# Designing a minibinder for a TfoX C-terminal domain

The binder covers a mostly helical surface of a TfoX C-terminal domain-containing protein from Pseudomonadota, where leucines lie among charged side chains. Every structure and effect described here is a model's prediction, and binding has not been measured.

Target: MAAENGRLFPGIGPKSGEMLRAAGITSLPQFRELGSVRAYVMVKRAARENPSLNFKPSLNFLWGLEGLLTGEHWRDIAKNERTSLLLALEEAERNRSSS

Starting binder, 73 residues: QLSARERRRRERIEARIRAVLRRYERDPEMQRIYREVLAENGEDSFNSYEDLFEAMAELRERREHFEDLFDLQ

Backbone model:
């Protein structure tokens, strides 16, 4: 049903599902537990570590991931939750880069 | 006019922004980003720390330039 010919779970496009799968995110419950920001960071890491994937996630991908969790359109997320998500991203990226 | 709950949420966000910008002052990569933000927008273009933070964070992500292949529509 899921994870076969395109859609990892309902509401996600085939390429986005491919990116989540490459990051080790393989189910909707797992994605919900991680949240949009952590999932986004994991996908960025997967893309960096595996250049052959040729996938380069953008902030639109982050807005879309949050929209999947809240049910809101990604444009509304980008308008209304931008600051909070960017702060969470900054905090997640800072912890990643600690020496 | 804002509820007490919403006001506390906004205050927490503003405090986090200020803390991030203070760290950016000592981060060479983010100082390069800051100078580019000012070059693109003008040195007096930002009326709030929130706008400056967003511009810097977005420019950093844009420099990593990722095509948007996401299909949520």
């Amino acid at each position: 049903m899921a994870a076969e010919n395109g859609r990892l779970f309902p509401g996600i496009g085939p390429k986005s599902g491919e990116m989540l799968r490459a990051a080790g995110i393989t189910s909707l419950p797992q994605f919900r537990e991680l949240g949009s920001v952590r999932a986004y960071v994991m996908v960025k890491r997967a893309a960096r570590e595996n250049p052959s994937l040729n996938f380069k996630p953008s902030l639109n991908f982050l807005w879309g991931l949050e929209g999947l969790l809240t049910g809101e359109h990604w444009r509304d997320i980008a308008k209304n939750e931008r600051t909070s998500l960017l702060l969470a991203l900054e905090e997640a990226e800072r912890n990643r880069s600690s020496s | 006019q804002l509820s007490a709950r919403e006001r506390r949420r906004r205050e927490r966000i503003e405090a986090r922004i200020r803390a991030v910008l203070r760290r950016y002052e000592r981060d060479p990569e983010m100082q390069r980003i800051y100078r580019e933000v000012l070059a693109e927008n003008g040195e007096d273009s930002f009326n709030s720390y929130e706008d400056l933070f967003e511009a810097m964070a977005e420019l950093r992500e844009r420099r990593e330039h990722f095509e948007d292949l996401f299909d949520l529509q």

The binder's first and third helices lie against the target's Arg82–Arg94 stretch, and the third also reaches target Tyr40, Lys44 and Leu59. Each design is built on and compared with the reference, the best binder so far. Edits always name binder residues.

## The third helix and the tail

Is Phe66Gln/Leu72Pro worth pursuing for binding?

Result: Yes, it is predicted to bind better and becomes the reference. Phe66, ending the third helix, only grazes target Lys56, while Gln66 and both versions of tail position 72 make no lasting contact. The contacts do not explain the gain.

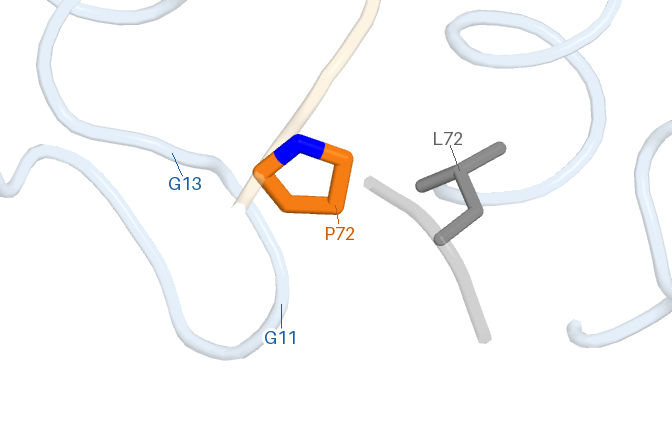
Leu72Pro near target Gly11 and Gly13, with the old binder overlaid on the new pose (old side chain gray, new orange, target blue). Here and below, any dashes link polar atoms that lie close in one sampled model; the description keeps to bonds found in a majority of the models.

What does Glu54Lys/Glu61Leu/Glu67Ile do to binding strength?

Result: Predicted strength is about the same, so the reference stays. Lys54 still lies against target Arg82, Thr83 and Leu86 but loses the Thr83 hydrogen bond. Leu61 keeps target Leu59 and Leu89, giving up a hydrogen bond to Tyr40 and a salt bridge to Lys44. It also removes a like charge near target Glu93, which may compensate. Ile67 brushes the target's Lys56 loop.

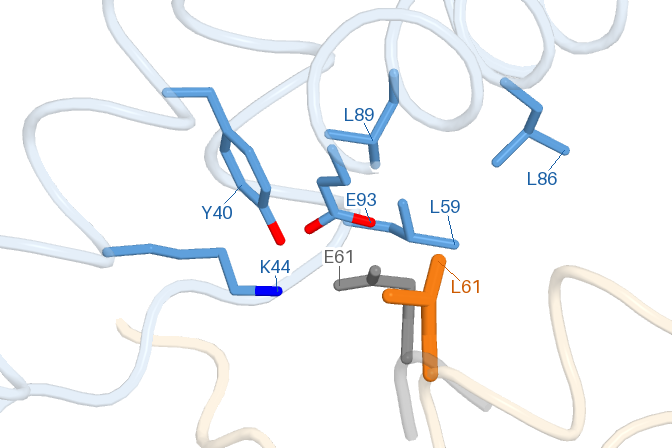
Glu61Leu among target Tyr40, Lys44, Leu59, Leu89 and Glu93.

How would Phe53Val/Glu58Phe/Phe70Asn change engagement with the target?

Result: Modelled engagement weakens sharply, and the binder cannot be placed reliably. In the reference, Phe53 rests on target Leu86 and Leu87, Glu58 pairs with target Arg82, and Phe70 has no stable partner. Shrinking the ring or removing the charge could each be costly.

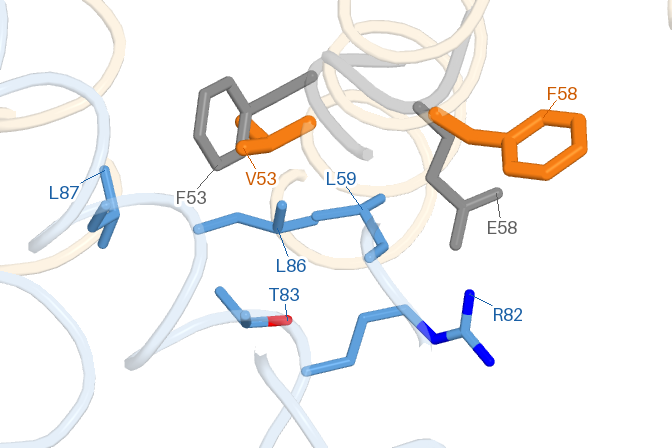
Phe53Val/Glu58Phe on the earlier pose, near target Arg82, Leu86 and Leu87.

Does Ile17Ser/Glu54Asp/Glu61Ile/Leu69Val show enhanced affinity over the reference?

Result: No, predicted affinity is greatly diminished and the pose is uncertain. Serine replaces the first helix's hydrophobic Ile17, which covers target Leu87. The edits also shorten the side chain bonded to target Thr83 and remove Glu61's polar group, while Leu69 is marginal. No single cause can be separated out.

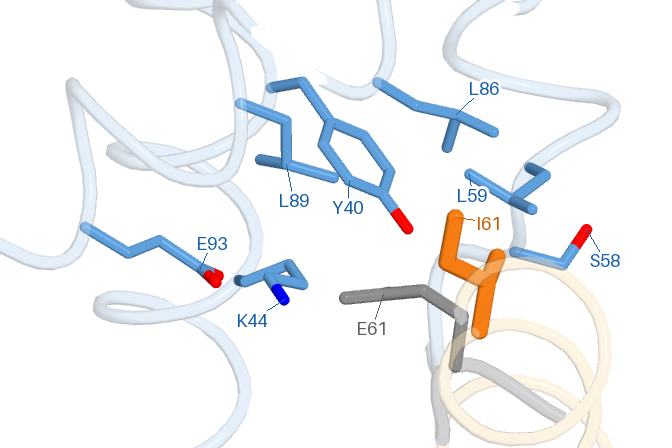
Glu61Ile on the earlier pose, near target Tyr40, Lys44, Leu59 and Leu89.

Is Phe53Ile/Asp68Phe better, worse or a tie?

Result: Far worse in the prediction, with no dependable pose. Asp68 has no lasting contact in the reference, so suspicion falls on position 53. Isoleucine is hydrophobic but probably cannot span target Leu86 and Leu87 as the ring does.

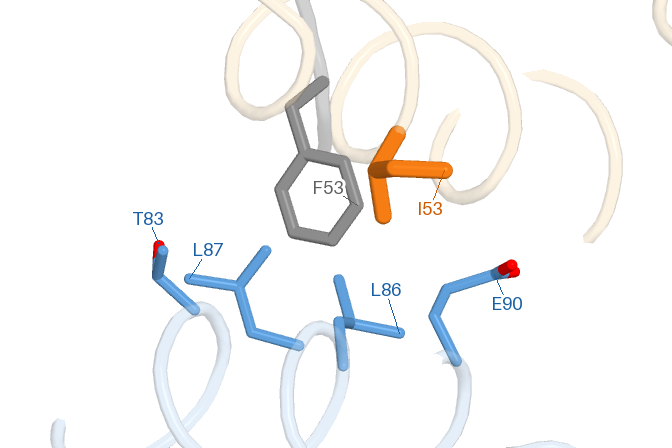
Phe53Ile beside target Leu86 and Leu87.

Is Glu54Val/Ala57Met/His65Leu worth pursuing for binding?

Result: Yes, predicted binding improves, and this becomes the reference. Val54 keeps target Arg82, Thr83 and Leu86 without the hydrogen bond. Where Ala57 reaches only Leu86, Met57 extends to Leu89 and Glu90, plausibly burying more nonpolar surface. Position 65 shifts from target Lys56 and Pro57 to Ser58, and binder Arg60 trades Glu90 for Glu93. The credit cannot be divided among the edits.

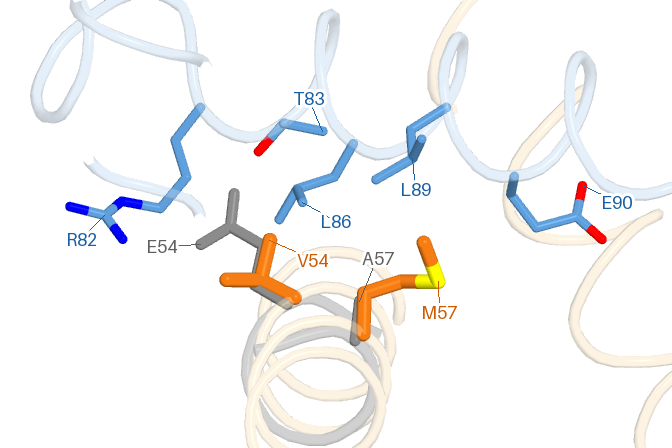
Glu54Val/Ala57Met against target Arg82, Thr83, Leu86, Leu89 and Glu90.

## Both helices along the Arg82–Arg94 stretch

What does Ile13Phe/Ile17His/Phe53Val/Arg60Phe do to binding strength?

Result: Predicted strength drops steeply, and no reliable pose emerges. Ile13, Ile17 and Phe53 all border target Leu87, the first only lightly, so the edits probably disrupt a shared hydrophobic patch. Phe60 also cannot replace arginine's salt bridge to target Glu93.

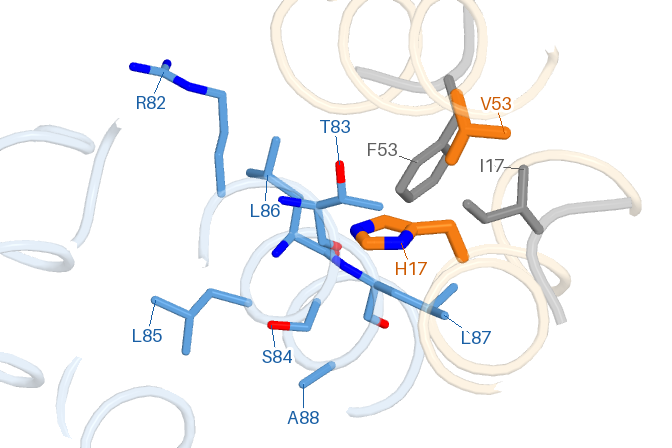
Phe53Val/Ile17His on the earlier pose, near target Thr83, Leu86 and Leu87.

How would Arg16Val/Tyr24Asn change engagement with the target?

Result: It weakens predicted engagement. Val16 retains target Leu87 but loses the salt bridge to Glu91. Tyr24 lies against target Glu90 and hydrogen-bonds to it, whereas the shorter Asn24 hardly reaches it. Either loss may matter.

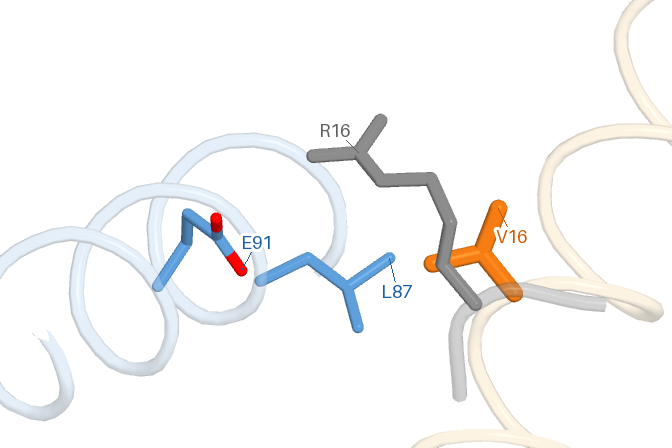
Arg16Val beside target Leu87 and Glu91.

Does Arg16His/Glu58Ala show enhanced affinity over the reference?

Result: No, computed affinity is diminished. His16 keeps target Leu87 but not Glu91, and Ala58 loses target Arg82, only skimming Leu59. Binder Tyr24's hydrogen bond also goes. The pairing of opposite charges appears to help here.

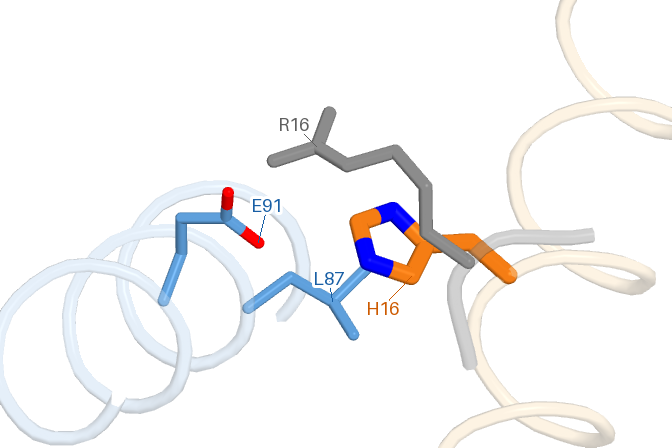
Arg16His beside target Leu87 and Glu91.

Is Tyr24Ile/Glu58Leu/Leu69Met better, worse or a tie?

Result: Worse, by prediction. Ile24 scarcely meets target Glu90, Leu58 exchanges the Arg82 salt bridge for glancing contacts, and Met69 loosens the tail's hold on target Lys56. Hydrophobicity without close fit seems to offer little.

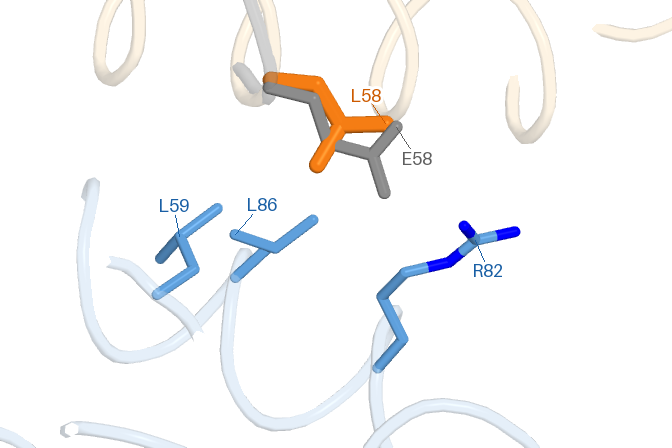
Glu58Leu near target Leu59, Arg82 and Leu86.

Is Val54Trp/Glu58Met/Arg60Asn/Leu69Lys worth pursuing for binding?

Result: No, it is predicted to bind far worse. Trp54 keeps target Arg82 and Leu86 but leaves Thr83. Met58 and Asn60 lose the salt bridges to Arg82 and Glu93, and Lys69 leaves Lys56. Binder Met57 and Glu61 also slip off target Leu89, suggesting the third helix sits less snugly.

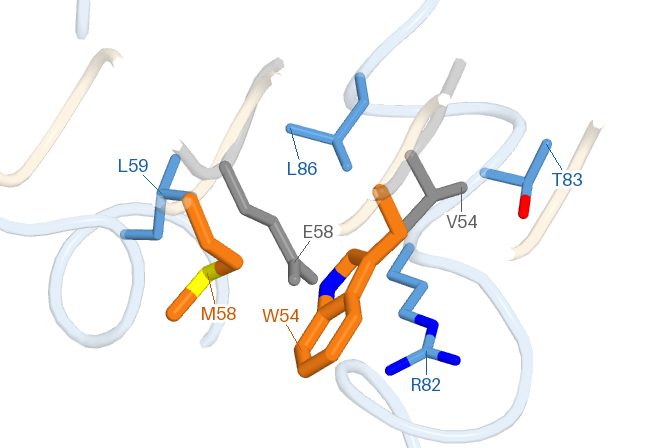
Val54Trp/Glu58Met near target Leu59, Arg82, Thr83 and Leu86.

What does Arg9Leu/Glu50Arg/Phe53Tyr/Leu69Gln do to binding strength?

Result: Predicted strength falls greatly, leaving the pose unresolved. The edits remove the side chains that pair with target Glu81, hydrogen-bond to Thr83 and rest on Lys56, from positions 9, 50 and 69 respectively. Tyr53 adds a hydroxyl that may suit the target's leucines poorly, though its share is unknown.

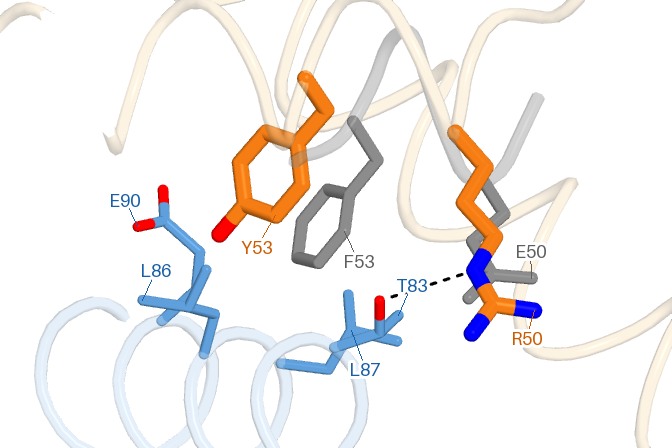
Phe53Tyr/Glu50Arg near target Thr83, Leu86, Leu87 and Glu90.

How would Phe53Ile/Glu58Asp/Glu64Lys/Leu69Val change engagement with the target?

Result: Predicted engagement is much weaker. Ile53 keeps only a faint touch on target Leu86. Asp58 meets Leu59 but, though still acidic, misses Arg82, perhaps being too short. Lys64 forfeits the salt bridge to target Lys44, and Val69 leaves Lys56.

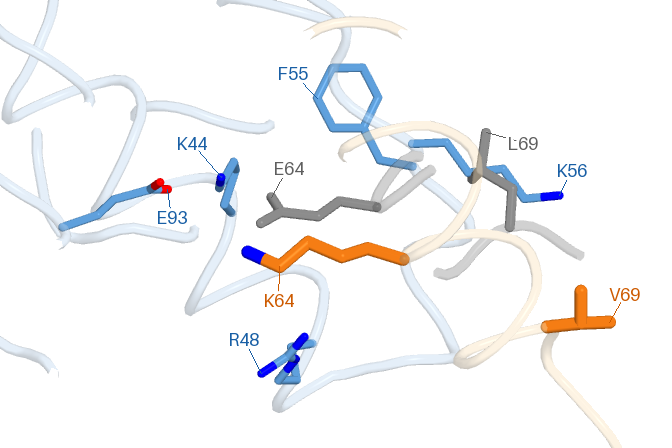
Glu64Lys/Leu69Val near target Lys44, Arg48, Lys56 and Glu93.

Does Ile17Leu/Phe53His show enhanced affinity over the reference?

Result: No, modelled affinity is far lower. Leu17 moves from target Leu87 to Thr83, and the smaller, polar His53 holds Leu86 but loses Leu87 and Glu90. Binder Glu50 and Glu58 lose their polar bonds too. Covering Leu87 may help seat both helices.

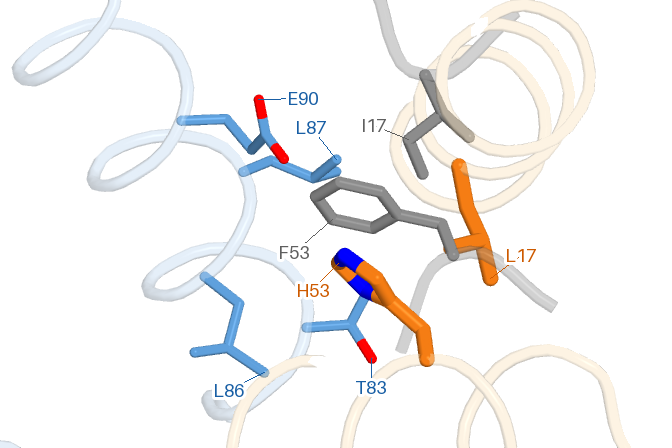
Phe53His/Ile17Leu near target Thr83, Leu86, Leu87 and Glu90.

Is Val54Leu/Leu69Met better, worse or a tie?

Result: Worse in the model. Leu54 keeps target Arg82 but loses Thr83 and Leu86, and Met69 only grazes Lys56. Binder Glu58 loses its salt bridge and Met57 leaves Leu89, despite new polar bonds from Arg60 and Glu61. Leucine's shape may fit poorly, but length alone is an unlikely cause, since glutamate and lysine both keep that packing.

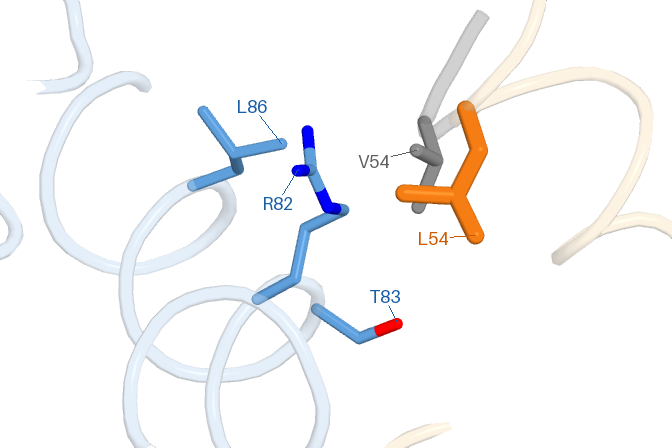
Val54Leu beside target Arg82, Thr83 and Leu86.

## The rim around Lys44, Glu90 and Arg94

Is Arg23Pro/Glu64His worth pursuing for binding?

Result: No, predicted binding is far worse. Pro23 loses the salt bridge to target Glu90 and may distort the first helix, while His64 loses the one to Lys44. Relieving like charges near target Arg94 and Glu93 apparently does not compensate, nor does binder Arg60 picking up Glu90.

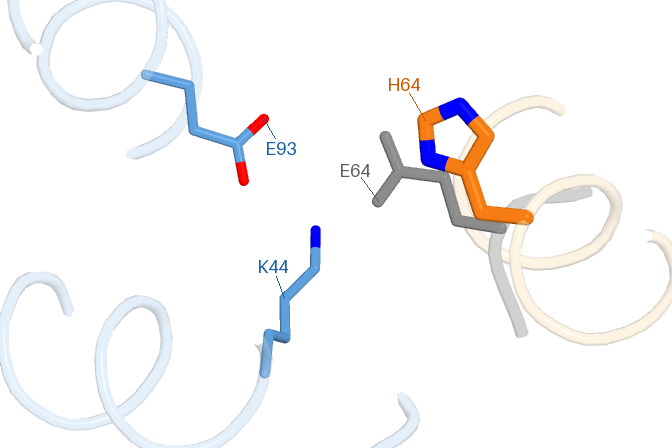
Glu64His near target Lys44 and Glu93.

What does Arg23Gln/Glu61Phe do to binding strength?

Result: Predicted strength decreases sharply. Gln23 loses target Glu90, and Phe61 keeps Leu59 and Leu89 but not Tyr40 or Lys44. The Leu61 design gives up those same bonds and ties, so the loss at 23 or the ring's bulk may matter more. Binder Met57 also comes off Leu89.

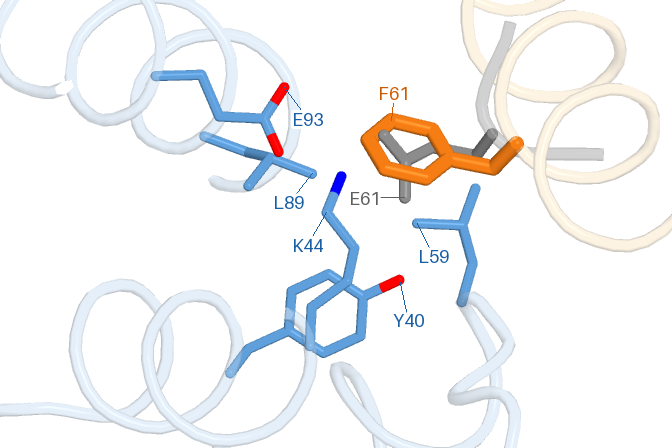
Glu61Phe among target Tyr40, Lys44, Leu59, Leu89 and Glu93.

How would Tyr24Phe/Leu69Val/Phe70Pro/Asp71Gly change engagement with the target?

Result: It strengthens predicted engagement and becomes the reference. Phe24 stays against target Glu90 without the hydrogen bond, suggesting the ring matters more than the hydroxyl. Val69 leaves Lys56, and positions 70 and 71 have no lasting contact before or after. These contacts leave the gain unexplained.

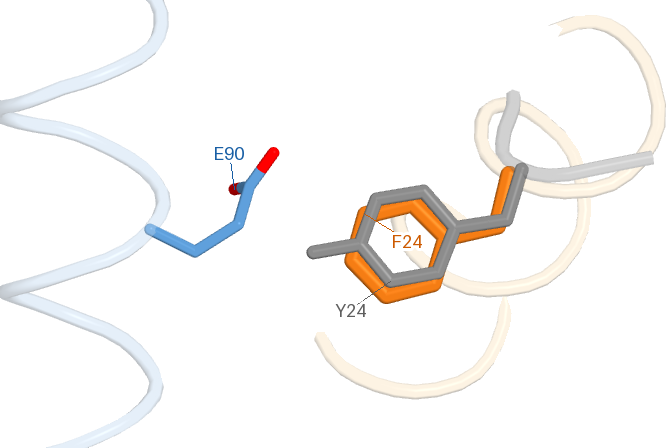
Tyr24Phe against target Glu90.

## The whole interface

That last design is the best overall, with a confidently modelled interface and far better predicted binding than the start. It carries Tyr24Phe/Glu54Val/Ala57Met/His65Leu/Phe66Gln/Leu69Val/Phe70Pro/Asp71Gly/Leu72Pro.

Final binder: QLSARERRRRERIEARIRAVLRRFERDPEMQRIYREVLAENGEDSFNSYEDLFVAMMELRERRELQEDVPGPQ

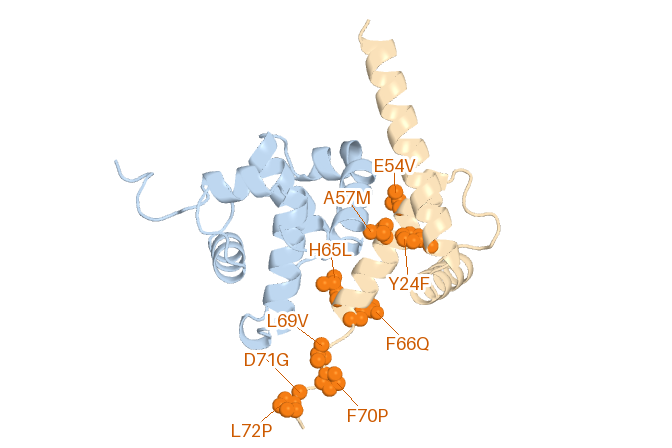
The final complex, target pale blue and binder pale orange, with side chains changed from the start as orange spheres.

The predictions favor a hydrophobic center over target Leu86, Leu87 and Leu89, formed by binder Ile13, Ile17, Phe53, Val54 and Met57, with an aromatic ring at 24 against target Glu90. Phe53 has the strongest case, since every design replacing it fares far worse, although always alongside other edits.

Around that center they favor long, complementary charges: binder Arg9, Arg16, Arg23 and Arg60 for target Glu81, Glu91, Glu90 and Glu93, and binder Glu58 and Glu64 for target Arg82 and Lys44. Binder Glu50 and Glu61 supply hydrogen bonds to target Thr83 and Tyr40, though leucine at 61 appears tolerable. The tail seems more permissive.

The predictions argue against smaller or more polar residues at 53, leucine or tryptophan at 54, proline within the first helix, and trading the salt bridges at 16, 23, 58 or 64 for loose contact.